Antibody recognition of an RNA-binding S4 domain-containing protein

The target is an RNA-binding S4 domain-containing protein from Mycobacteriales.

Target sequence: MVDVVIRDEMIRLGQFVKLAGAVESGAMAKEAIAEGLVEVNGEVCCQRGRQLHVGDVVAVDGQFSVSGKKEVFRVSH

Starting antibody Fv, numbered sequentially along each chain: VH: QVQLVQSGAEVKKPGESVKVSCKASGYSLRYFPFHWVRQAPGQGLEWMGWIRRGIGKAQYNEKFKGRVTITADKSTSTAYMELSSLRSEDTAVYYCARLTPRRNYWGQGTTVTVSS VL: DIQMTQSPSSLSASVGDRVTITCKASQNIFNSLAWYQQKPGKAPKLLISSTSKLQSGVPSRFSGSGSGTDFTLTISSLQPEDFATYFCQQLFSYPYTFGQGTKVEIK

Modelled complex:
Amino acid sequence: MVDVVIRDEMIRLGQFVKLAGAVESGAMAKEAIAEGLVEVNGEVCCQRGRQLHVGDVVAVDGQFSVSGKKEVFRVSH
Amino acid sequence: QVQLVQSGAEVKKPGESVKVSCKASGYSLRYFPFHWVRQAPGQGLEWMGWIRRGIGKAQYNEKFKGRVTITADKSTSTAYMELSSLRSEDTAVYYCARLTPRRNYWGQGTTVTVSS
Amino acid sequence: DIQMTQSPSSLSASVGDRVTITCKASQNIFNSLAWYQQKPGKAPKLLISSTSKLQSGVPSRFSGSGSGTDFTLTISSLQPEDFATYFCQQLFSYPYTFGQGTKVEIK
């Protein structure tokens, strides 16, 4: 699990996946979320606008992750 | 409606190469990976490799490293799998697939027969 | 590589029977497991993704459970159309390996 620091109190899922470096672009983040390859707190989330707060956990499937493995990120301050 | 349409059956001799195509017809995703899976007669499924079009990289099952090449053409939504130095044990049905939790599509399969 | 061990290799059952197929991963794959049904001459059909997520159009008699390394596919009341071969696949890390398959035959 990797902690990812955010500037504000909240970040949207699509922005967070890009910020975390889990995918190479915002367009890839959009496609990964739409295809059910991103989880928030253990559940698939297909809403790019989902609001995330400190302590939320995001997982990105290896099909779209940079590493080719499922990667897990935690929203931090 | 999205379909994965593969090229037709092939008959090859040992030592030759085969190149199988897989076109996403209908509506295609820009970055979605193409997986390649094969199945020998009466056997299980064997993952061969994939190409992640968003990253532009292919990665392979170590078993096939050196003999398999997977490529893609973004403009035609087509992926290719080439297997070289064919052996009789490479006789199988070769599938391309899109394997996501929400959507799972398989090509119709391409039979490759390797015999002398 | 993550090895997927499926059991049993085959089974015989009657219509109406409860069928349980297990799949064991050689390492933690969390919930990244899919179950497929395959009939002769056909491509595999996805039944369940992410361990327990039933796919659209798949009858509710199919269910999946487990986590980590131990996973189960259950058919609560076997129907004639369920005689097929079933495969698990891990989708945690490439190579995305399959179990060897379980053939479900009519008794």

All structures and binding outcomes here are computed predictions, not measurements.

The model suggests that the first trial, light-chain S32E in CDR-L1, lowers affinity. Both side chains only graze target K70, so the contacts leave the loss unexplained. The starting design remains the template, the best design so far, on which each trial builds.

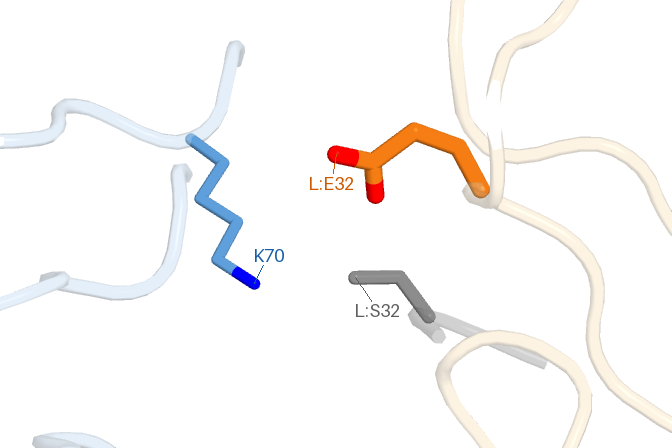
Light-chain S32E near target K70, with the old side chain gray, the new one orange and the target blue. Dashes in these pictures mark polar contacts in a single prediction; a bond that most other predictions lack is treated as absent in the text.

With heavy-chain R98M in CDR-H3, predicted binding improves, and the replacement enters the template. Neither residue makes steady contact with the target, so the benefit is probably indirect, perhaps through the shape of the loop.

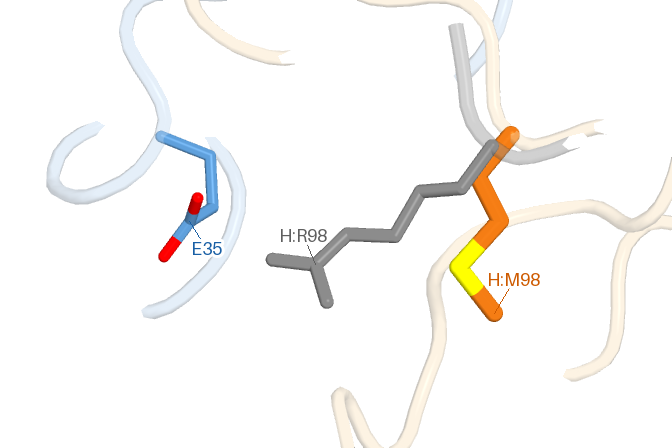
Heavy-chain R98M, shown with target E35.

Predicted affinity after heavy-chain L29S in CDR-H1 is greatly reduced. Leucine rests against target E31 and E35, whereas serine only hydrogen-bonds to E31. The backbone of heavy-chain residues 30 to 32 also releases that glutamate. These losses may be costly in this template, which keeps leucine.

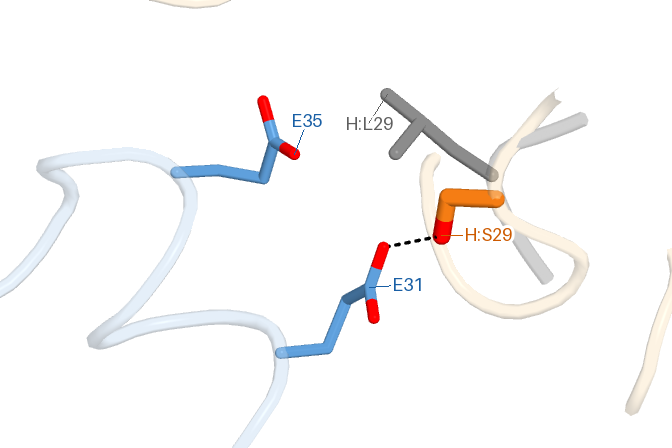
Heavy-chain L29S with target E31 and E35.

The model suggests that heavy-chain I55T in CDR-H2 with P101I in CDR-H3 leaves affinity lower than before. Threonine scarcely reaches target E24, where isoleucine packed, and heavy-chain residue 101 shifts from target L37 to G36. Either loss of packing could matter, and neither replacement is kept.

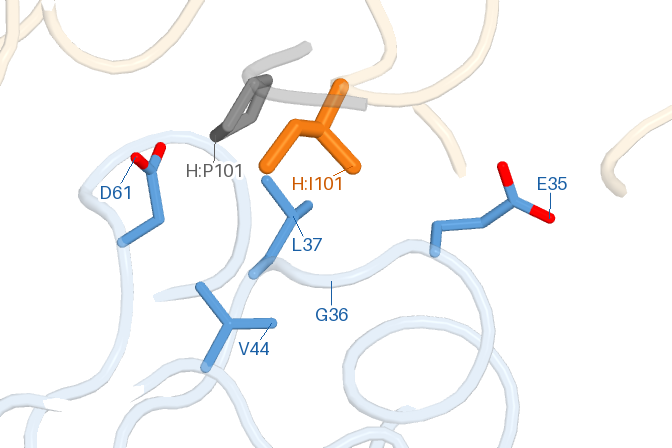
Heavy-chain P101I with target E35, G36 and L37.

When heavy-chain L29S and R102K accompany light-chain F92Y and Y94I, predicted binding improves, and all four enter the template. In CDR-H3, K102 gives up target G36 and C46 but hydrogen-bonds to the A34 backbone. In CDR-L3, Y92 adds packing against target K69 and a backbone-to-backbone hydrogen bond with K70, while light-chain I94 bonds likewise with target G68. CDR-H1 again loses its backbone bonds to target E31, so the other replacements may offset L29S, though none is tested alone.

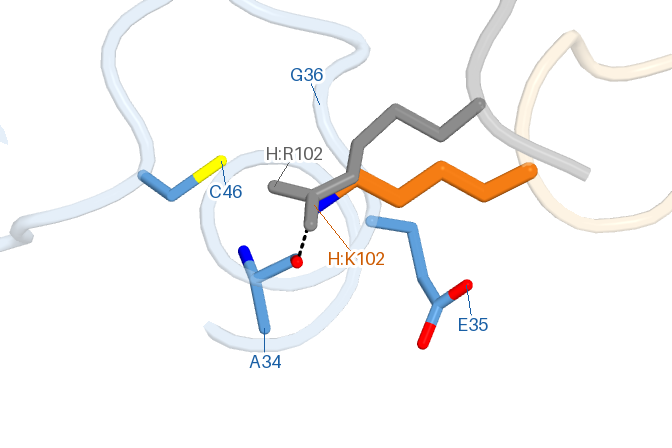
Heavy-chain R102K with target A34, E35, G36 and C46.

Expected affinity after heavy-chain Y31D, R52I and T100D with light-chain Y96M is greatly reduced, and the set is dropped. In the template, heavy-chain Y31 lies against target A27, M28, E31 and F64, and heavy-chain T100 meets target L37. Heavy-chain R52 and light-chain Y96 hydrogen-bond to the target backbone. The variant cannot be placed reliably, so repulsion between the new aspartates and target glutamates is only a conjecture.

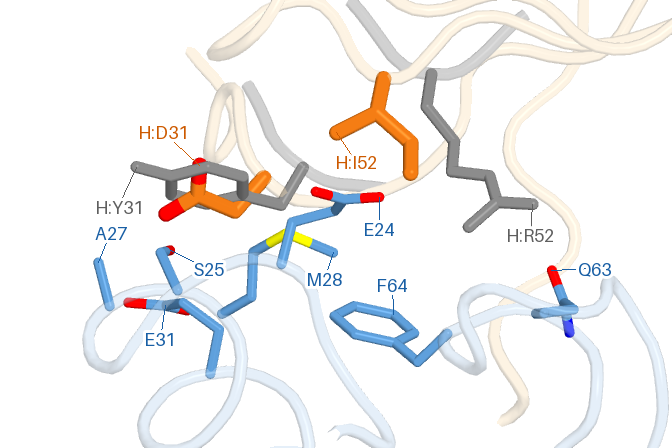
Heavy-chain Y31D and R52I with target A27, M28, E31 and F64.

The model suggests that heavy-chain F32I in CDR-H1 raises affinity, and the template takes it. Both residues sit against target E35 and F64. With the partners unchanged, the smaller, branched hydrophobe may simply fit between them more comfortably.

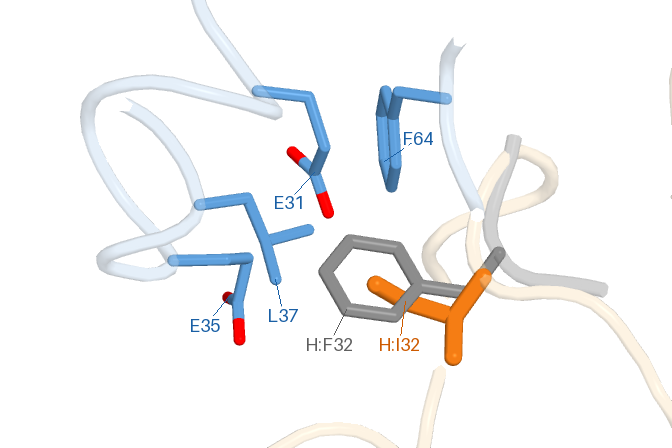
Heavy-chain F32I with target E31, E35, L37 and F64.

With heavy-chain P33H and light-chain S32P, Y92K and S93W, predicted binding deteriorates sharply, and the template stands. Heavy-chain H33 adds contact with target F64, light-chain W93 stays against target K69, and light-chain P32 remains peripheral. Light-chain K92, however, loses tyrosine's packing and backbone bond at target K69 and K70. A positive charge beside these lysines plausibly contributes to the decline.

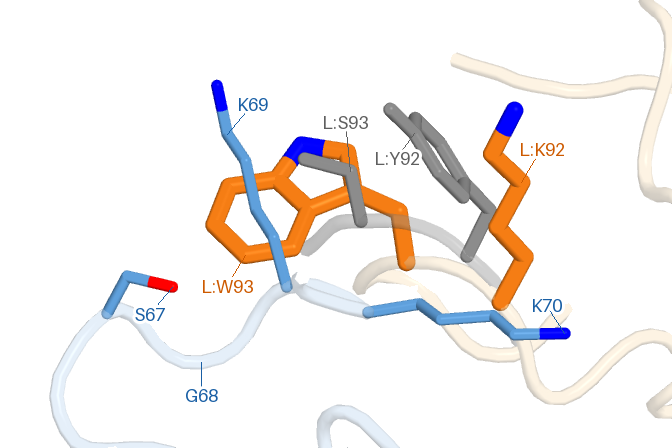
Light-chain Y92K and S93W with target G68, K69 and K70.

Computed affinity after heavy-chain I55N is essentially unchanged, so isoleucine stays. Packing against target E24 and M28 gives way to a hydrogen bond with E24, apparently an even exchange of nonpolar for polar contact.

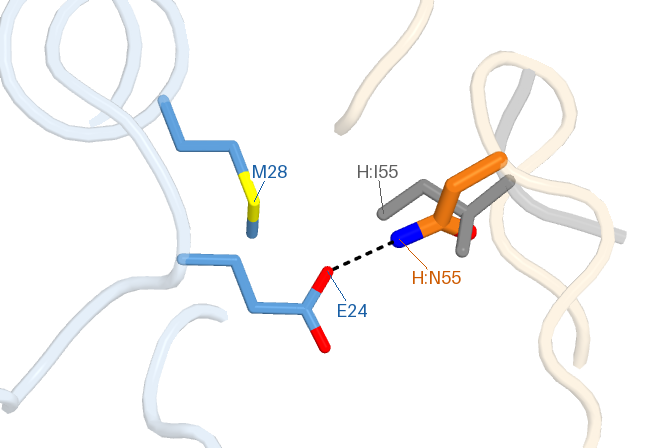
Heavy-chain I55N with target E24 and M28.

The model suggests that heavy-chain Y31F, P33F and R52K with light-chain S32M leave affinity far lower, and none is kept. Heavy-chain K52 still bonds to the target S65 backbone, and light-chain M32 gains packing against target K70. Heavy-chain F33 moves from target Q63 to F64, which loses contact with heavy-chain residues 31 and 32. The new ring may displace its neighbours.

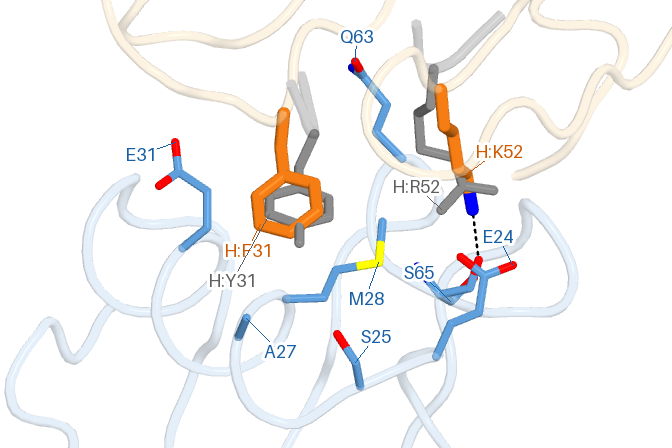
Heavy-chain Y31F and R52K with target A27, M28, E31 and S65.

With heavy-chain P33H, Q59M, P101F and K102H, modelled binding falls far below that of the template, which is retained. Heavy-chain F101 covers a broad patch including target L37, E39 and V44, while heavy-chain H33 bonds to the target Q63 backbone and heavy-chain M59 reaches target G68. Yet heavy-chain H102 abandons target A34 and E35, and heavy-chain I32 leaves target F64. The added contact apparently fails to repay what is disturbed.

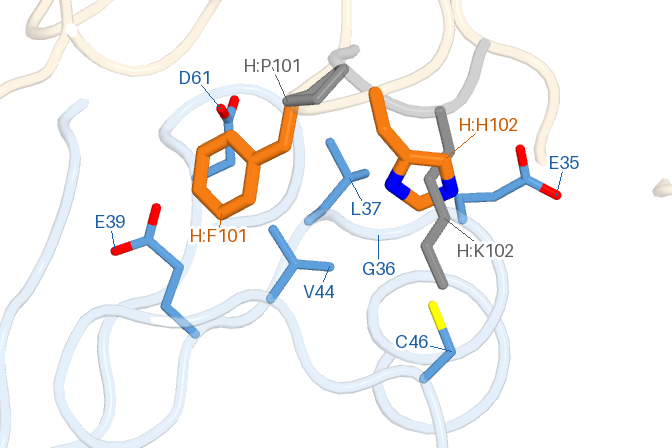
Heavy-chain P101F and K102H with target E35, G36 and L37, the old binder overlaid on the new pose.

Predicted affinity after heavy-chain I32L and W50M with light-chain Y92R and Y96S is greatly reduced, and the template is unchanged. Heavy-chain L32 keeps its partners, but M50 in CDR-H2 loses target G68. Light-chain S96 lacks tyrosine's hydrogen bonds to the backbone of target G62 and G68. Light-chain R92 retains its backbone bond but brings a like charge close to target K70. Repulsion and a looser hold on the target loop may both contribute.

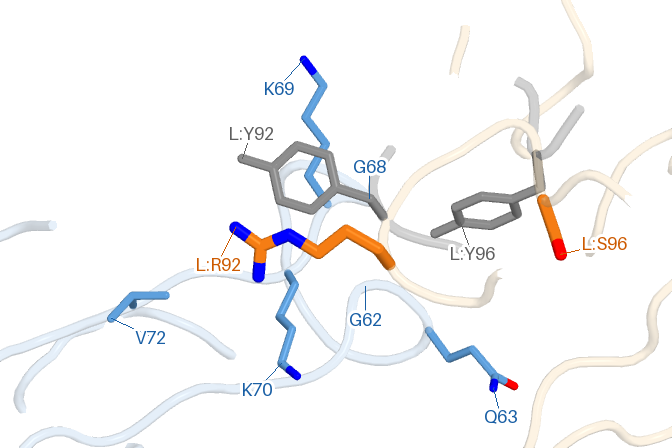
Light-chain Y92R and Y96S with target G62, G68, K69 and K70.

The model suggests that heavy-chain S29P and K102R with light-chain K53R and Y96L leave affinity about where it was, so they are not adopted. Heavy-chain P29 lies against target E31 and E35, and some CDR-H1 backbone bonding to E31 returns. Heavy-chain R102 matches lysine's contacts, and light-chain R53 in CDR-L2 stays marginal. Light-chain L96 loses tyrosine's bonds to the target backbone, possibly cancelling a gain in CDR-H1.

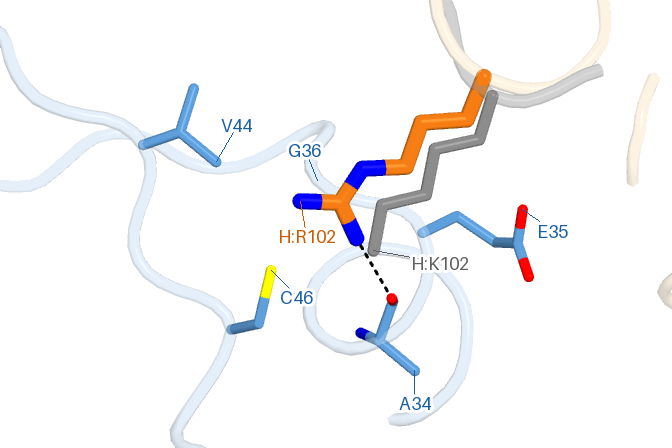
Heavy-chain K102R with target A34, E35 and G36.

With heavy-chain I32L, K57R and R103E and light-chain K53R, predicted binding deteriorates, and the set is discarded. Salt bridges from heavy-chain K57 to target E24 and from heavy-chain R103 to target E35 disappear, and heavy-chain L32 loses target F64. Poorer charge pairing is a likely factor, despite restored CDR-H1 backbone bonds to target E31.

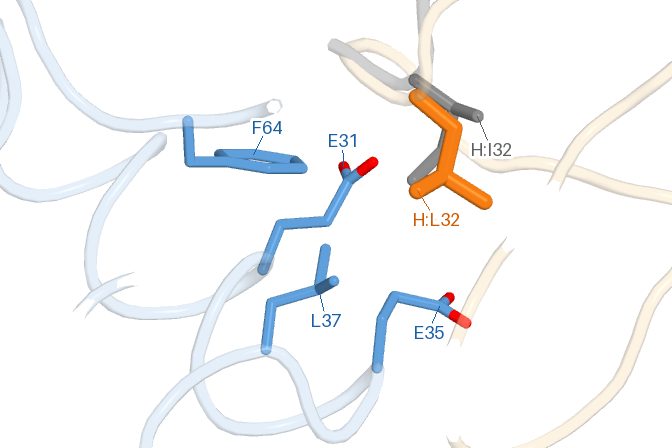
Heavy-chain I32L with target E31, E35, L37 and F64.

Expected affinity after heavy-chain S28T and light-chain F30L is improved, and both join the template. Heavy-chain residue 28 in CDR-H1 has no lasting target contact in either form. In CDR-L1, leucine settles against target K70, which phenylalanine did not steadily engage. Lysine's long hydrocarbon stem can suit such a partner, although an indirect contribution from threonine cannot be excluded.

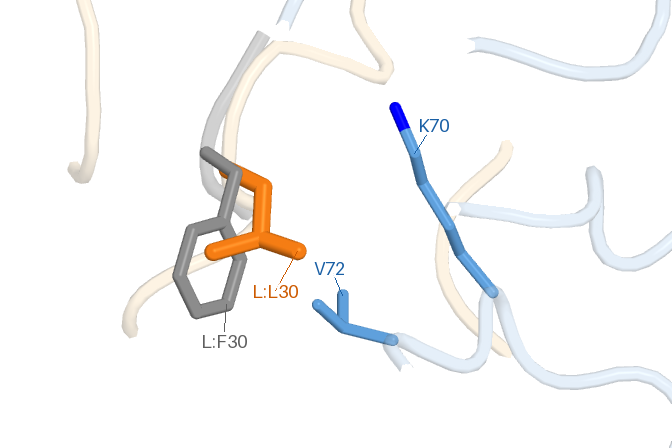
Light-chain F30L with target K70 and V72.

The model suggests that heavy-chain P101S leaves affinity about the same, and proline remains. Proline only brushes target L37 and serine makes no steady contact, so there seems to be little to lose.

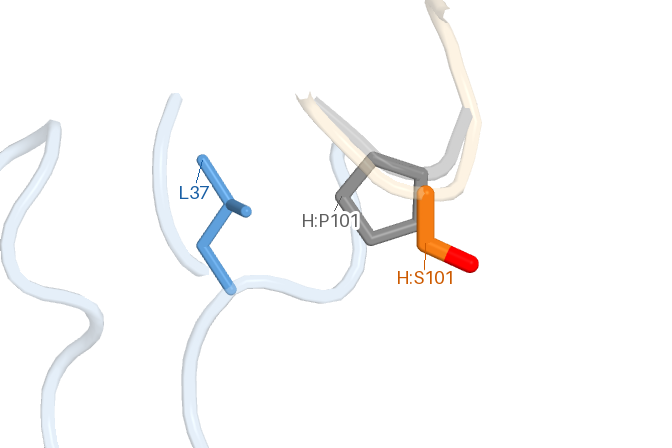
Heavy-chain P101S with target L37.

With heavy-chain H35S in CDR-H1 and light-chain Y92E, predicted binding deteriorates sharply, and neither is kept. Serine lacks histidine's hydrogen bond to target Q63. Glutamate, although opposite in charge to target K69 and K70, forms no salt bridge and forfeits tyrosine's packing and backbone bond. Either loss could account for the result.

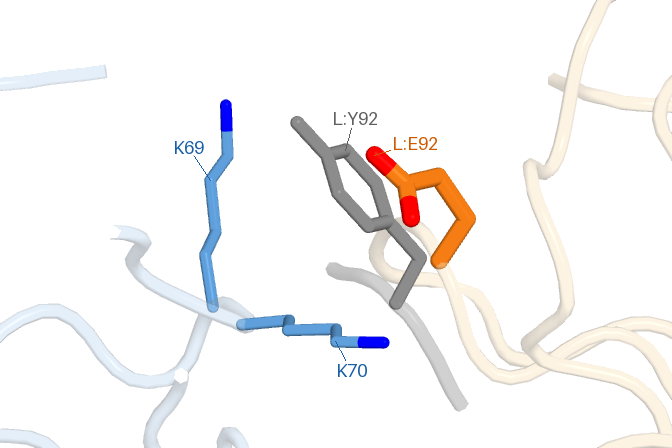
Light-chain Y92E with target K69 and K70.

The best design carries heavy-chain S28T, L29S, F32I, R98M and R102K with light-chain F30L, F92Y and Y94I. Its interface is modelled with confidence, and it is predicted to bind far better than the starting antibody.

Final sequence: VH: QVQLVQSGAEVKKPGESVKVSCKASGYTSRYIPFHWVRQAPGQGLEWMGWIRRGIGKAQYNEKFKGRVTITADKSTSTAYMELSSLRSEDTAVYYCAMLTPKRNYWGQGTTVTVSS VL: DIQMTQSPSSLSASVGDRVTITCKASQNILNSLAWYQQKPGKAPKLLISSTSKLQSGVPSRFSGSGSGTDFTLTISSLQPEDFATYFCQQLYSIPYTFGQGTKVEIK

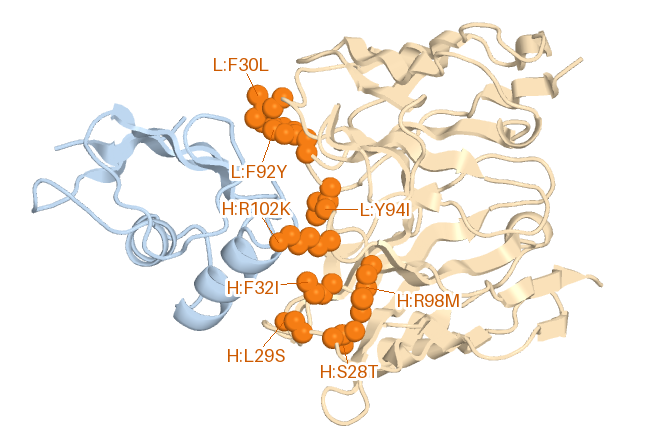
The final complex, with the target pale blue, the binder pale orange and side chains that differ from the start as orange spheres.

Against the target's helical face and F64, the predictions favor tyrosine at heavy-chain 31 and a compact, branched hydrophobe at heavy-chain 32. They favor positive side chains at heavy-chain 57, 102 and 103, facing target E24 and E35. The target loop from Q63 to G68 is held by heavy-chain P33, H35, W50 and R52, the heavy-chain L99 backbone and light-chain Y96, which combine ring packing with hydrogen bonds. Around target K69 and K70, the preferred partners are uncharged, with leucine at light-chain 30 and tyrosine at light-chain 92. Methionine at heavy-chain 98 helps without steady contact, while heavy-chain 55 tolerates asparagine and 101 tolerates serine.

The predictions disfavor either charge at light-chain 92, aromatic rings at heavy-chain 33, acidic residues near the target's glutamates, and serine in place of heavy-chain H35 or light-chain Y96. These cautions come from combined replacements and remain inferences about any one position. Context also matters: heavy-chain S29 belongs to the best design, yet introduced alone it greatly weakens predicted binding.